# Antibody Fv design against the fucose operon protein FucU

A lysine projecting from a surface helix was the most distinctive residue of this site on FucU, a fucose operon protein from Pseudomonadota. The starting antibody Fv met its charge with an aspartate and flanked it with tyrosines from both chains. All structures and effects on binding described here were predicted by computer, not measured.

Target sequence: MLRNIDPLLGPELLSVLRAMGHGEDIAIVDRNYPAMSAGPQLIRQDAADGPRVLDAILSVLPLDKGAQTVTRMEVRDKPAEILPVMSDFISVAKAHAPHLEVDSLPPTEFKERASKAVAIVVTGETRVYGNMLIRKGTLPV

Starting Fv: VH: QVQLVQSGAEVKKPGASVKVSCKAFGYTFTDSNIHWVRQAPGQGLEWVGWIVPKSGDTNYAQKFQGRVTMTRDTSISTAYMELSRLRSDDTAVYYCARRKENDVYFDIWGQGTMVTVSS VL: DIQMTQSPSSVSASVGDRVTIACRASESITYVLNWYQQRPGKAPQLLIYAARVLESGVPSRFSGSGSGTDFTLTINSLQPEDFATYYCQQDKTSRSTFGGGTKLEIK

In silico complex, binder last:
Amino acid sequence: MLRNIDPLLGPELLSVLRAMGHGEDIAIVDRNYPAMSAGPQLIRQDAADGPRVLDAILSVLPLDKGAQTVTRMEVRDKPAEILPVMSDFISVAKAHAPHLEVDSLPPTEFKERASKAVAIVVTGETRVYGNMLIRKGTLPV
Amino acid sequence: QVQLVQSGAEVKKPGASVKVSCKAFGYTFTDSNIHWVRQAPGQGLEWVGWIVPKSGDTNYAQKFQGRVTMTRDTSISTAYMELSRLRSDDTAVYYCARRKENDVYFDIWGQGTMVTVSS
Amino acid sequence: DIQMTQSPSSVSASVGDRVTIACRASESITYVLNWYQQRPGKAPQLLIYAARVLESGVPSRFSGSGSGTDFTLTINSLQPEDFATYYCQQDKTSRSTFGGGTKLEIK
Repeated sequence: MLRNIDPLLGPELLSVLRAMGHGEDIAIVDRNYPAMSAGPQLIRQDAADGPRVLDAILSVLPLDKGAQTVTRMEVRDKPAEILPVMSDFISVAKAHAPHLEVDSLPPTEFKERASKAVAIVVTGETRVYGNMLIRKGTLPV
Repeated sequence: QVQLVQSGAEVKKPGASVKVSCKAFGYTFTDSNIHWVRQAPGQGLEWVGWIVPKSGDTNYAQKFQGRVTMTRDTSISTAYMELSRLRSDDTAVYYCARRKENDVYFDIWGQGTMVTVSS
Repeated sequence: DIQMTQSPSSVSASVGDRVTIACRASESITYVLNWYQQRPGKAPQLLIYAARVLESGVPSRFSGSGSGTDFTLTINSLQPEDFATYYCQQDKTSRSTFGGGTKLEIK
């Protein structure tokens, strides 16, 4: 345990978050996401749901500016549909970054972008479409 | 400039139906959902349901299931709520409100439409 | 559906006072908690979203806090124009529910 560091942020995840450069992505995905075959380093957070893991990550990770900084996976063929898991993710993101616009991608495009992330964090999230992409920014000086 | 403008007050008898309109201005109508919320005189806010203008998909509060129908006409950027088999306790101001696709709040509200149900 | 319990139902306070209004959800809503202000005879207006983010144009004397199930709205240095009814709302499921409202009366 570290002072002022969310207990969900284990050594493997902290190492990735610290090493990420400006503009690099990390994915936070539900329990059923095909993470093993996706390519990036796999980090498991099986005991926590997606929004809880996102909250922990955003307590230390600065967000980029502009489009596609926080991106949800769309419901297949229903891009406007917001499921409860998405509402949770969006509210966490907005609570950490006021005036943030959350973007979305269809499942195929989401998976393509996630395959280029620095890591994929697989959570204990059981709700479908429980997937987000996060782009690291810089801290103000 | 973004606004929702609703149809005028209605007076109805029990058993009748009412159809309230909500016209959108200043944004792409199909990029947001429209919610309907009512408020009886001196009472709190009660959610009625929503419609997705792009698809026409709807969701209604259980209390109104079977009595409410929400529709839209995308060519004139207008949403509609029809409530049938009116009762005196349906007397309320009916609001439409916008929820942007990737938001979790209602940022723009219509001015409200008073519907009075009396014998 | 998620039940929202708001307290107090009314409060009377003087100009300059600090007022706190509570809202409790029947199950966790993370940060999906919004506050609306409704002046007499007017439509509700968004005040705070995501539990703690002020809408554009809202004075800094308003603040929100909380996550999960317990939330508060605070008005620091109450002004005469703050006479209104305040509602909390969850919109997590898109089957929104509202708190019962808090009527703020200025002495």

Binder residues carry the prefix H: (heavy chain) or L: (light chain), and target residues have none. Numbering is sequential along each chain and follows no antibody scheme. Each trial mutated the incumbent, the best design up to that point, and was compared with it.

1. L:T30S changed a CDR-L1 threonine that hydrogen-bonded to D88 and S91 and rested against D88. Predicted binding was far weaker, and the starting design remained the incumbent. The variant could not be placed reliably on the target. Serine keeps the hydroxyl, so the missing methyl group probably mattered, either for packing or for orienting that hydroxyl.

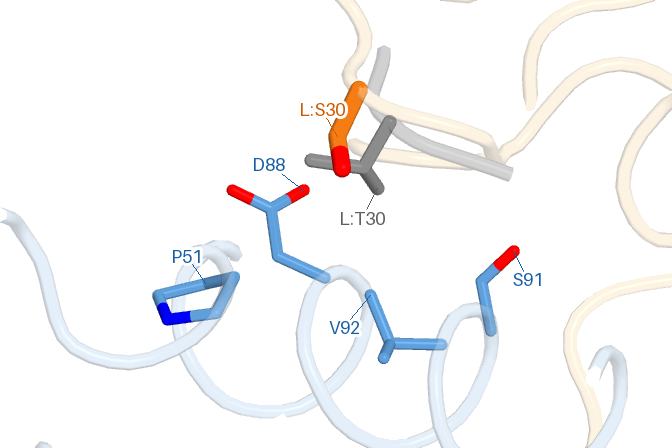
L:T30S, with the old side chain in gray, the new one in orange and target residues P51, D88, S91 and V92 in blue. Here and below, any dashes link polar atoms that lie close in one sampled model; the text follows the consensus of the predictions, so the two can differ.

2. L:Y49R replaced a framework tyrosine lying against K94, and L:S94R changed a CDR-L3 serine with no consistent target contact. The pair scored far below the incumbent and was dropped. No dependable binding mode emerged. An arginine beside K94 may have traded aromatic packing for charge repulsion, although neither mutation was tested alone.

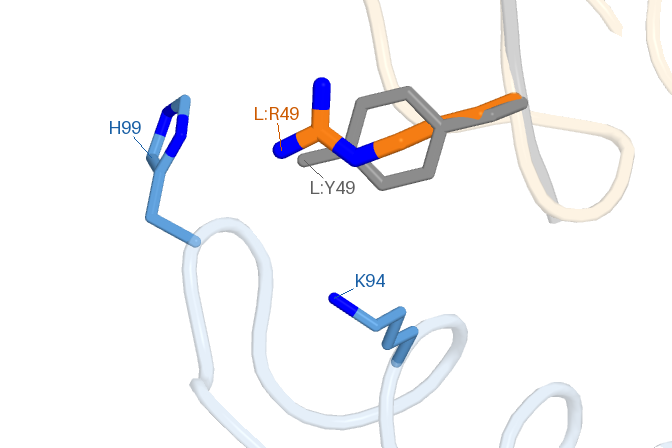
L:Y49R beside K94 and H99, with the variant superimposed on the earlier design's pose.

3. H:D107A removed a CDR-H3 aspartate that made no lasting contact with the target. It came with L:R52K in CDR-L2, where the arginine touched A95 and hydrogen-bonded to its backbone. The variant was predicted to bind much more weakly and was discarded. Its placement was uncertain. Lysine may have been a poor substitute for the guanidinium group, or the aspartate may have supported its own loop.

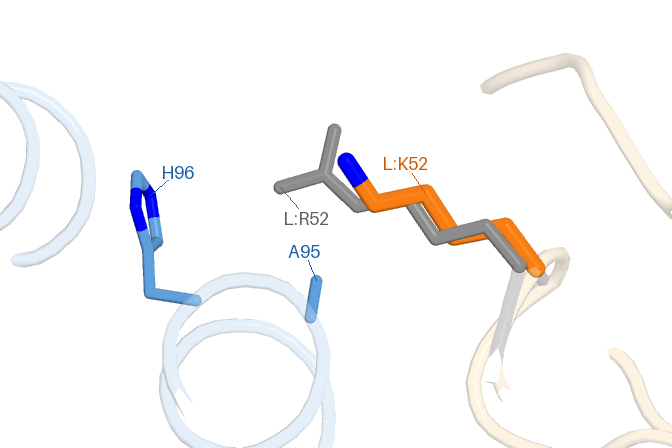
L:R52K near A95 and H96.

4. L:R52F replaced the same arginine at A95, while L:T93W enlarged a CDR-L3 residue that only grazed P84. Predicted affinity was much lower, so the incumbent stood. The modelled complex was too uncertain to assign contacts. Either aromatic ring could have crowded the interface, and phenylalanine cannot donate the arginine's hydrogen bond.

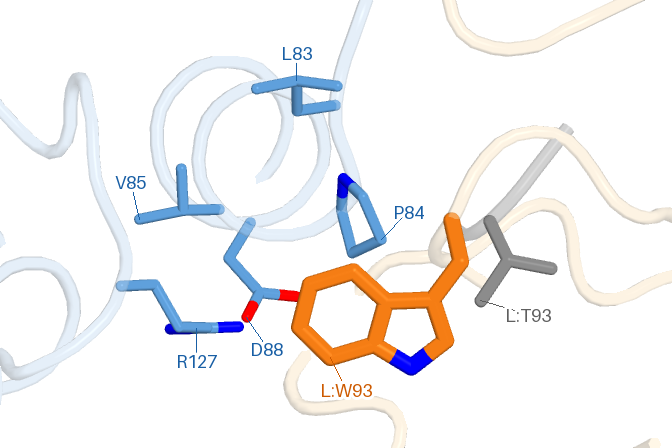
L:T93W among L83, P84, V85, D88 and R127, overlaid on the earlier design's pose.

5. H:R99E reversed the charge of a CDR-H3 residue that brushed I82 and S87, and L:T30S again shortened the threonine at D88 and S91. This combination underperformed badly in silico and was not kept. It had no well-defined position on the target. Because L:T30S had caused a large loss alone, the result said little about the glutamate.

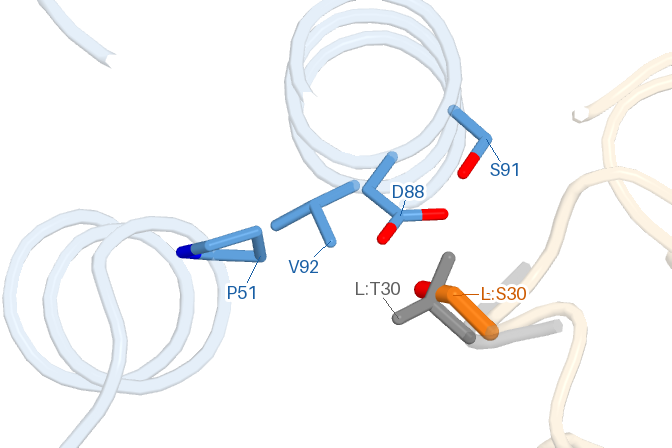
L:T30S with P51, D88, S91 and V92.

6. H:V104H put histidine in place of a CDR-H3 valine nestled against S87 and I90. It scored far below the incumbent, and the valine stayed. No trustworthy arrangement of the complex was found. This spot on the helix probably suited a compact, nonpolar side chain better than a larger, polar one.

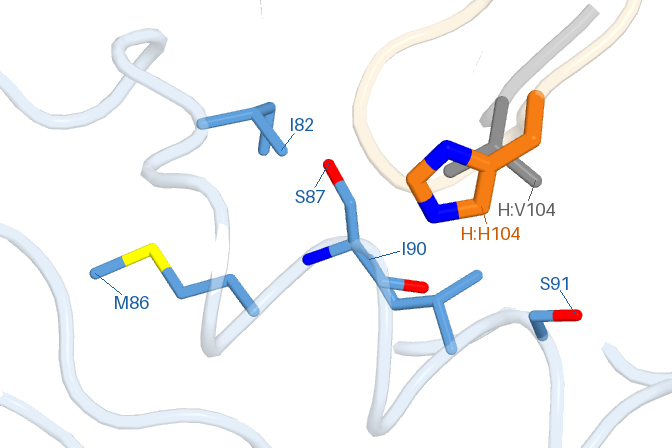
H:V104H facing I82, M86, S87, I90 and S91.

7. L:Y31L replaced a CDR-L1 tyrosine that lay across S91, V92 and A95, hydrogen-bonding to D55 and, through its backbone, to S91. The variant was predicted to bind more tightly and became the incumbent. Leucine touched only V92. Elsewhere, H:E101 lost its salt bridge to R72 and its hydrogen bond to the A80 backbone, and L:R52 lost its bond to the A95 backbone. These losses did not explain the gain, though a smaller side chain may have let the loop settle more comfortably against the helix.

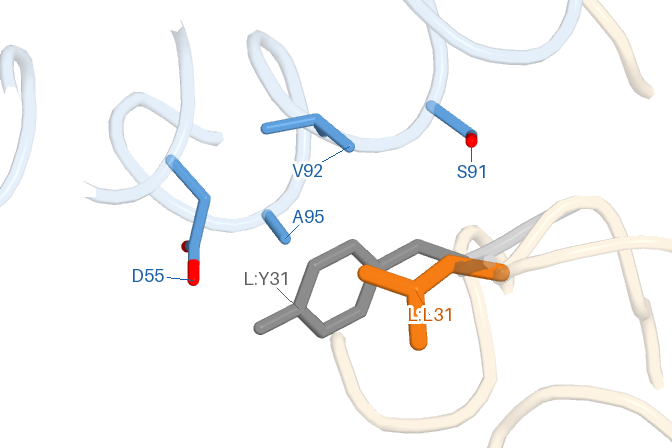
L:Y31L with D55, S91, V92 and A95.

8. H:R99G removed the side chain of an arginine that now only skimmed I82. Predicted binding was much weaker, and the arginine was retained. The variant's orientation on the target was unresolved. With so little direct contact to lose, the likely cause was a change in CDR-H3 shape, through lost internal support or glycine's flexibility.

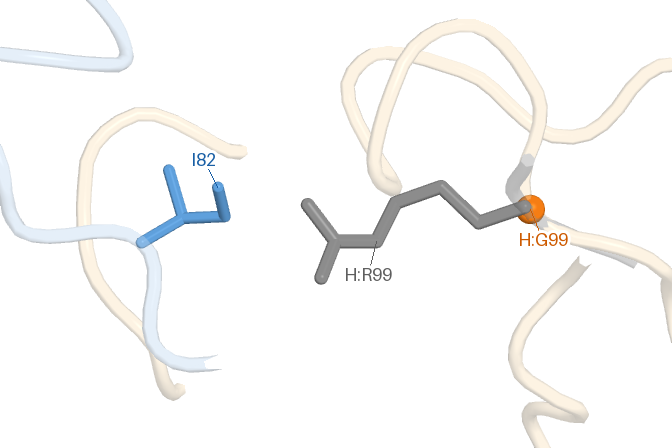
H:R99G near I82, with the variant mapped onto the earlier design's pose.

9. H:V104Q changed the valine at S87 and I90, and L:A50M lengthened a CDR-L2 alanine that sat against A95. Together they underperformed the incumbent in silico by a wide margin and were set aside. No reliable contacts could be read. Glutamine, like histidine in trial 6, is larger and more polar than valine, but crowding by the methionine could equally have been responsible.

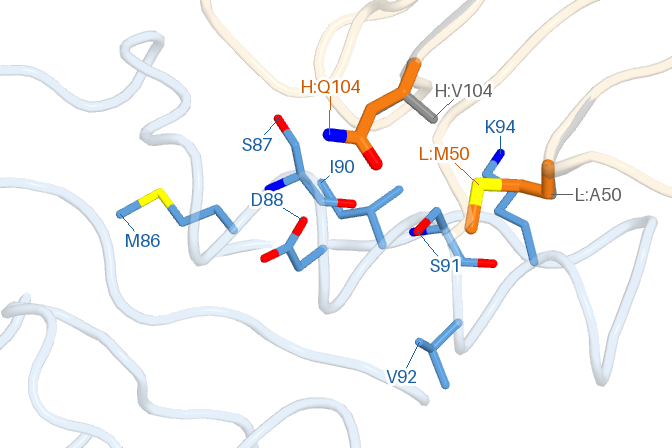
L:A50M and H:V104Q on the earlier design's pose, near S87, I90, S91 and K94.

10. L:K92Y replaced a CDR-L3 lysine that packed against P84, S87 and D88, formed a salt bridge with D88 and hydrogen-bonded through its backbone to S87. It also lay near the like-charged R127. Predicted affinity was far lower, and the lysine stayed. The variant found no convincing bound position. Losing the charge pair with D88, or fitting a ring there, probably cost more than any relief from R127 offered.

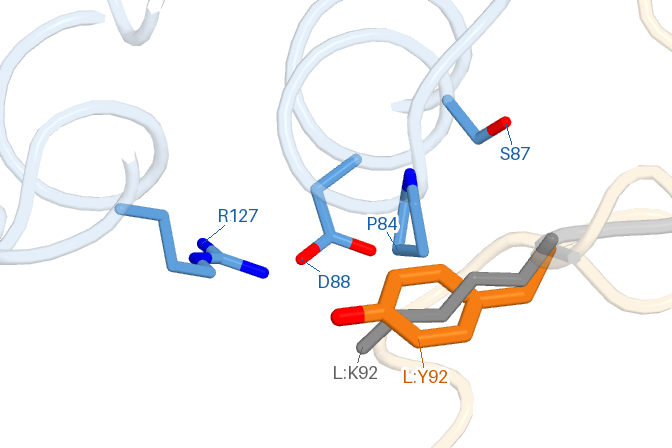
L:K92Y with P84, S87, D88 and R127, superimposed on the earlier design's pose.

11. H:V52L extended a CDR-H2 valine that contacted A80 in the incumbent, and L:D91H changed a CDR-L3 aspartate in marginal contact with S87. The pair outperformed the incumbent in silico, and both were carried forward. Leucine still met A80, while the histidine's backbone hydrogen-bonded to S87. Packing was lost between H:V104 and I90, L:V32 and S91, and L:A50 and A95. The new bond or a better fit at A80 may have helped, but the two effects could not be separated.

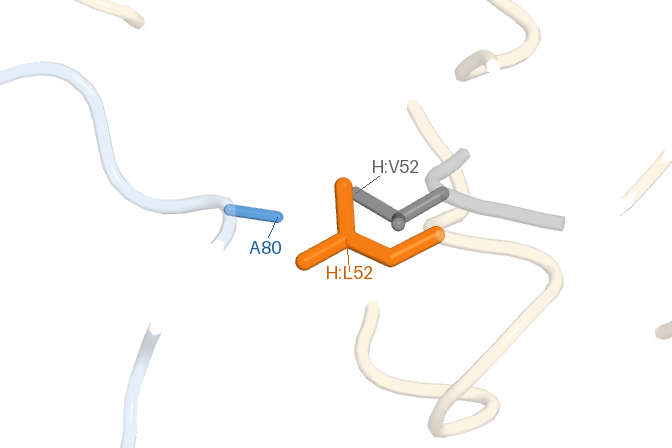
H:V52L beside A80.

12. H:N33L changed a CDR-H1 asparagine that scarcely reached A80, and H:E101V changed a CDR-H3 glutamate that leaned on the same alanine. Predicted binding was stronger, making this variant the incumbent. Each new side chain made much the same contact as its predecessor. The glutamate had already lost its pairing with R72, so less polar surroundings for A80 were a plausible benefit, though neither mutation could be credited alone.

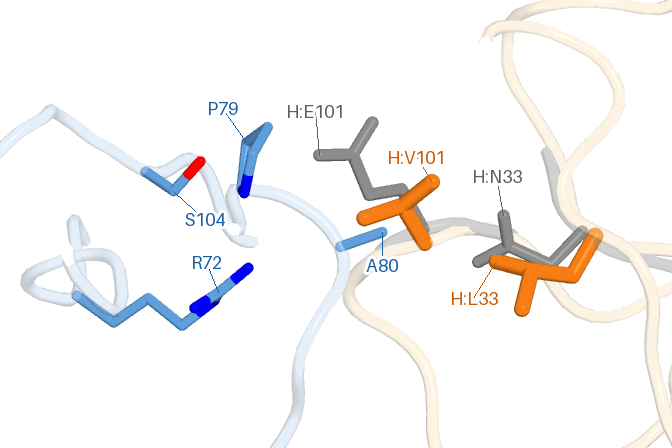
H:E101V and H:N33L with R72, P79, A80 and S104.

13. L:E55H replaced a CDR-L2 glutamate that lightly touched the target's H99. Predicted affinity was essentially unchanged, and the incumbent was kept. The histidine made no persistent contact, suggesting that this peripheral position contributed little with either residue.

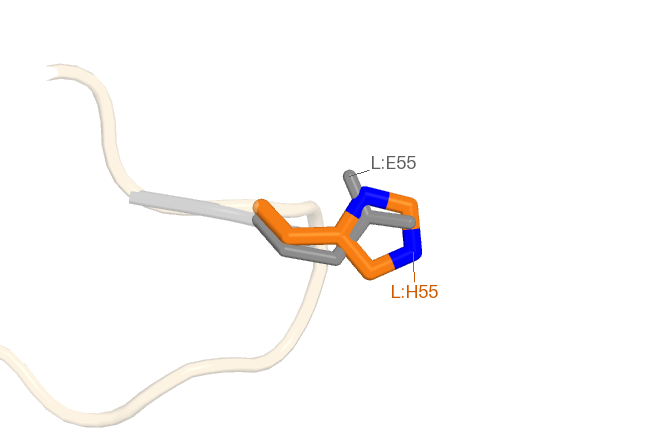
L:E55H, with no target residue close enough to be drawn.

14. L:L31T changed the leucine resting on V92, and L:L54H changed a CDR-L2 leucine at the edge of the target's H99. The variant scored about level with the incumbent and was not adopted. Threonine hydrogen-bonded to S91 through both backbone and side chain, the histidine had no regular partner, and H:Y105 no longer packed against K94. Gains and losses may have cancelled, or L:31 may simply have accepted either side chain, both being smaller than tyrosine.

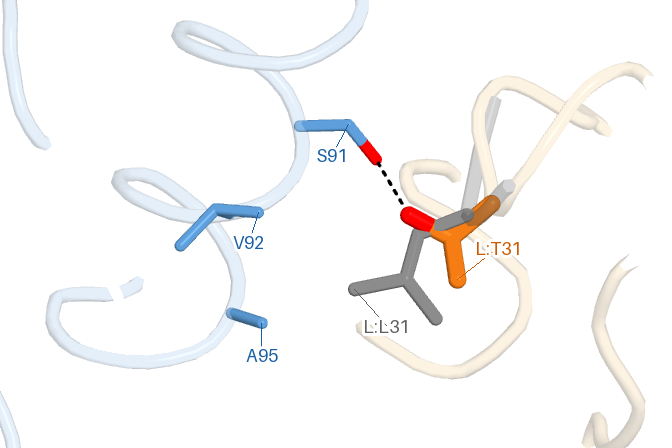
L:L31T with S91, V92 and A95.

The best design came from trial 12 and carried L:Y31L, L:D91H, H:N33L, H:V52L and H:E101V. It was predicted to bind far more tightly than the starting Fv, and its interface was modelled with confidence.

Final Fv: VH: QVQLVQSGAEVKKPGASVKVSCKAFGYTFTDSLIHWVRQAPGQGLEWVGWILPKSGDTNYAQKFQGRVTMTRDTSISTAYMELSRLRSDDTAVYYCARRKVNDVYFDIWGQGTMVTVSS VL: DIQMTQSPSSVSASVGDRVTIACRASESITLVLNWYQQRPGKAPQLLIYAARVLESGVPSRFSGSGSGTDFTLTINSLQPEDFATYYCQQHKTSRSTFGGGTKLEIK

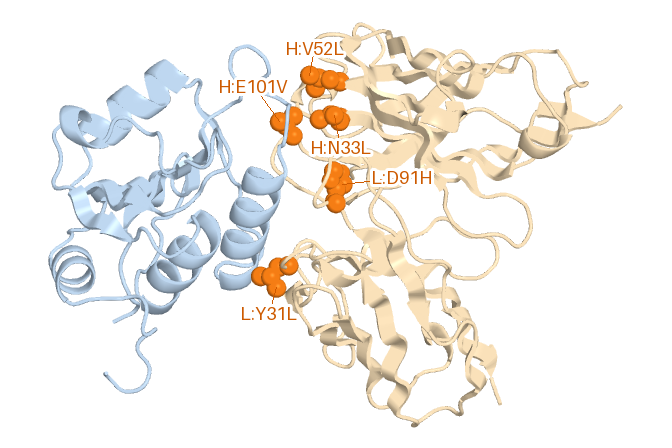
The final complex, with the target in pale blue, the binder in pale orange and side chains that differ from the start as orange spheres.

Against this target, the predictions favored a close fit along the helix running from P84 to A95. Single mutations gave the clearest support to a threonine at L:30 and a positive lysine at L:92, both engaging D88, and to a compact, nonpolar valine at H:104 against S87. At L:31, leucine on V92 was preferred to tyrosine, and threonine appeared tolerable. Paired mutations pointed less firmly to aliphatic side chains around A80 at H:33, H:52 and H:101, and to histidine over aspartate at L:91.

The final model also held K94 with the acidic H:D103 and the aromatic H:Y105 and L:Y49, paired H:K100 with the target's E101, and hydrogen-bonded H:N102 to R72 and the V102 backbone, although none of these positions was tested alone. The predictions disfavored trimming L:T30 to serine, replacing L:K92 with an aromatic ring, putting a larger polar residue at H:104, or reducing H:R99 to glycine, even though that arginine hardly met the target.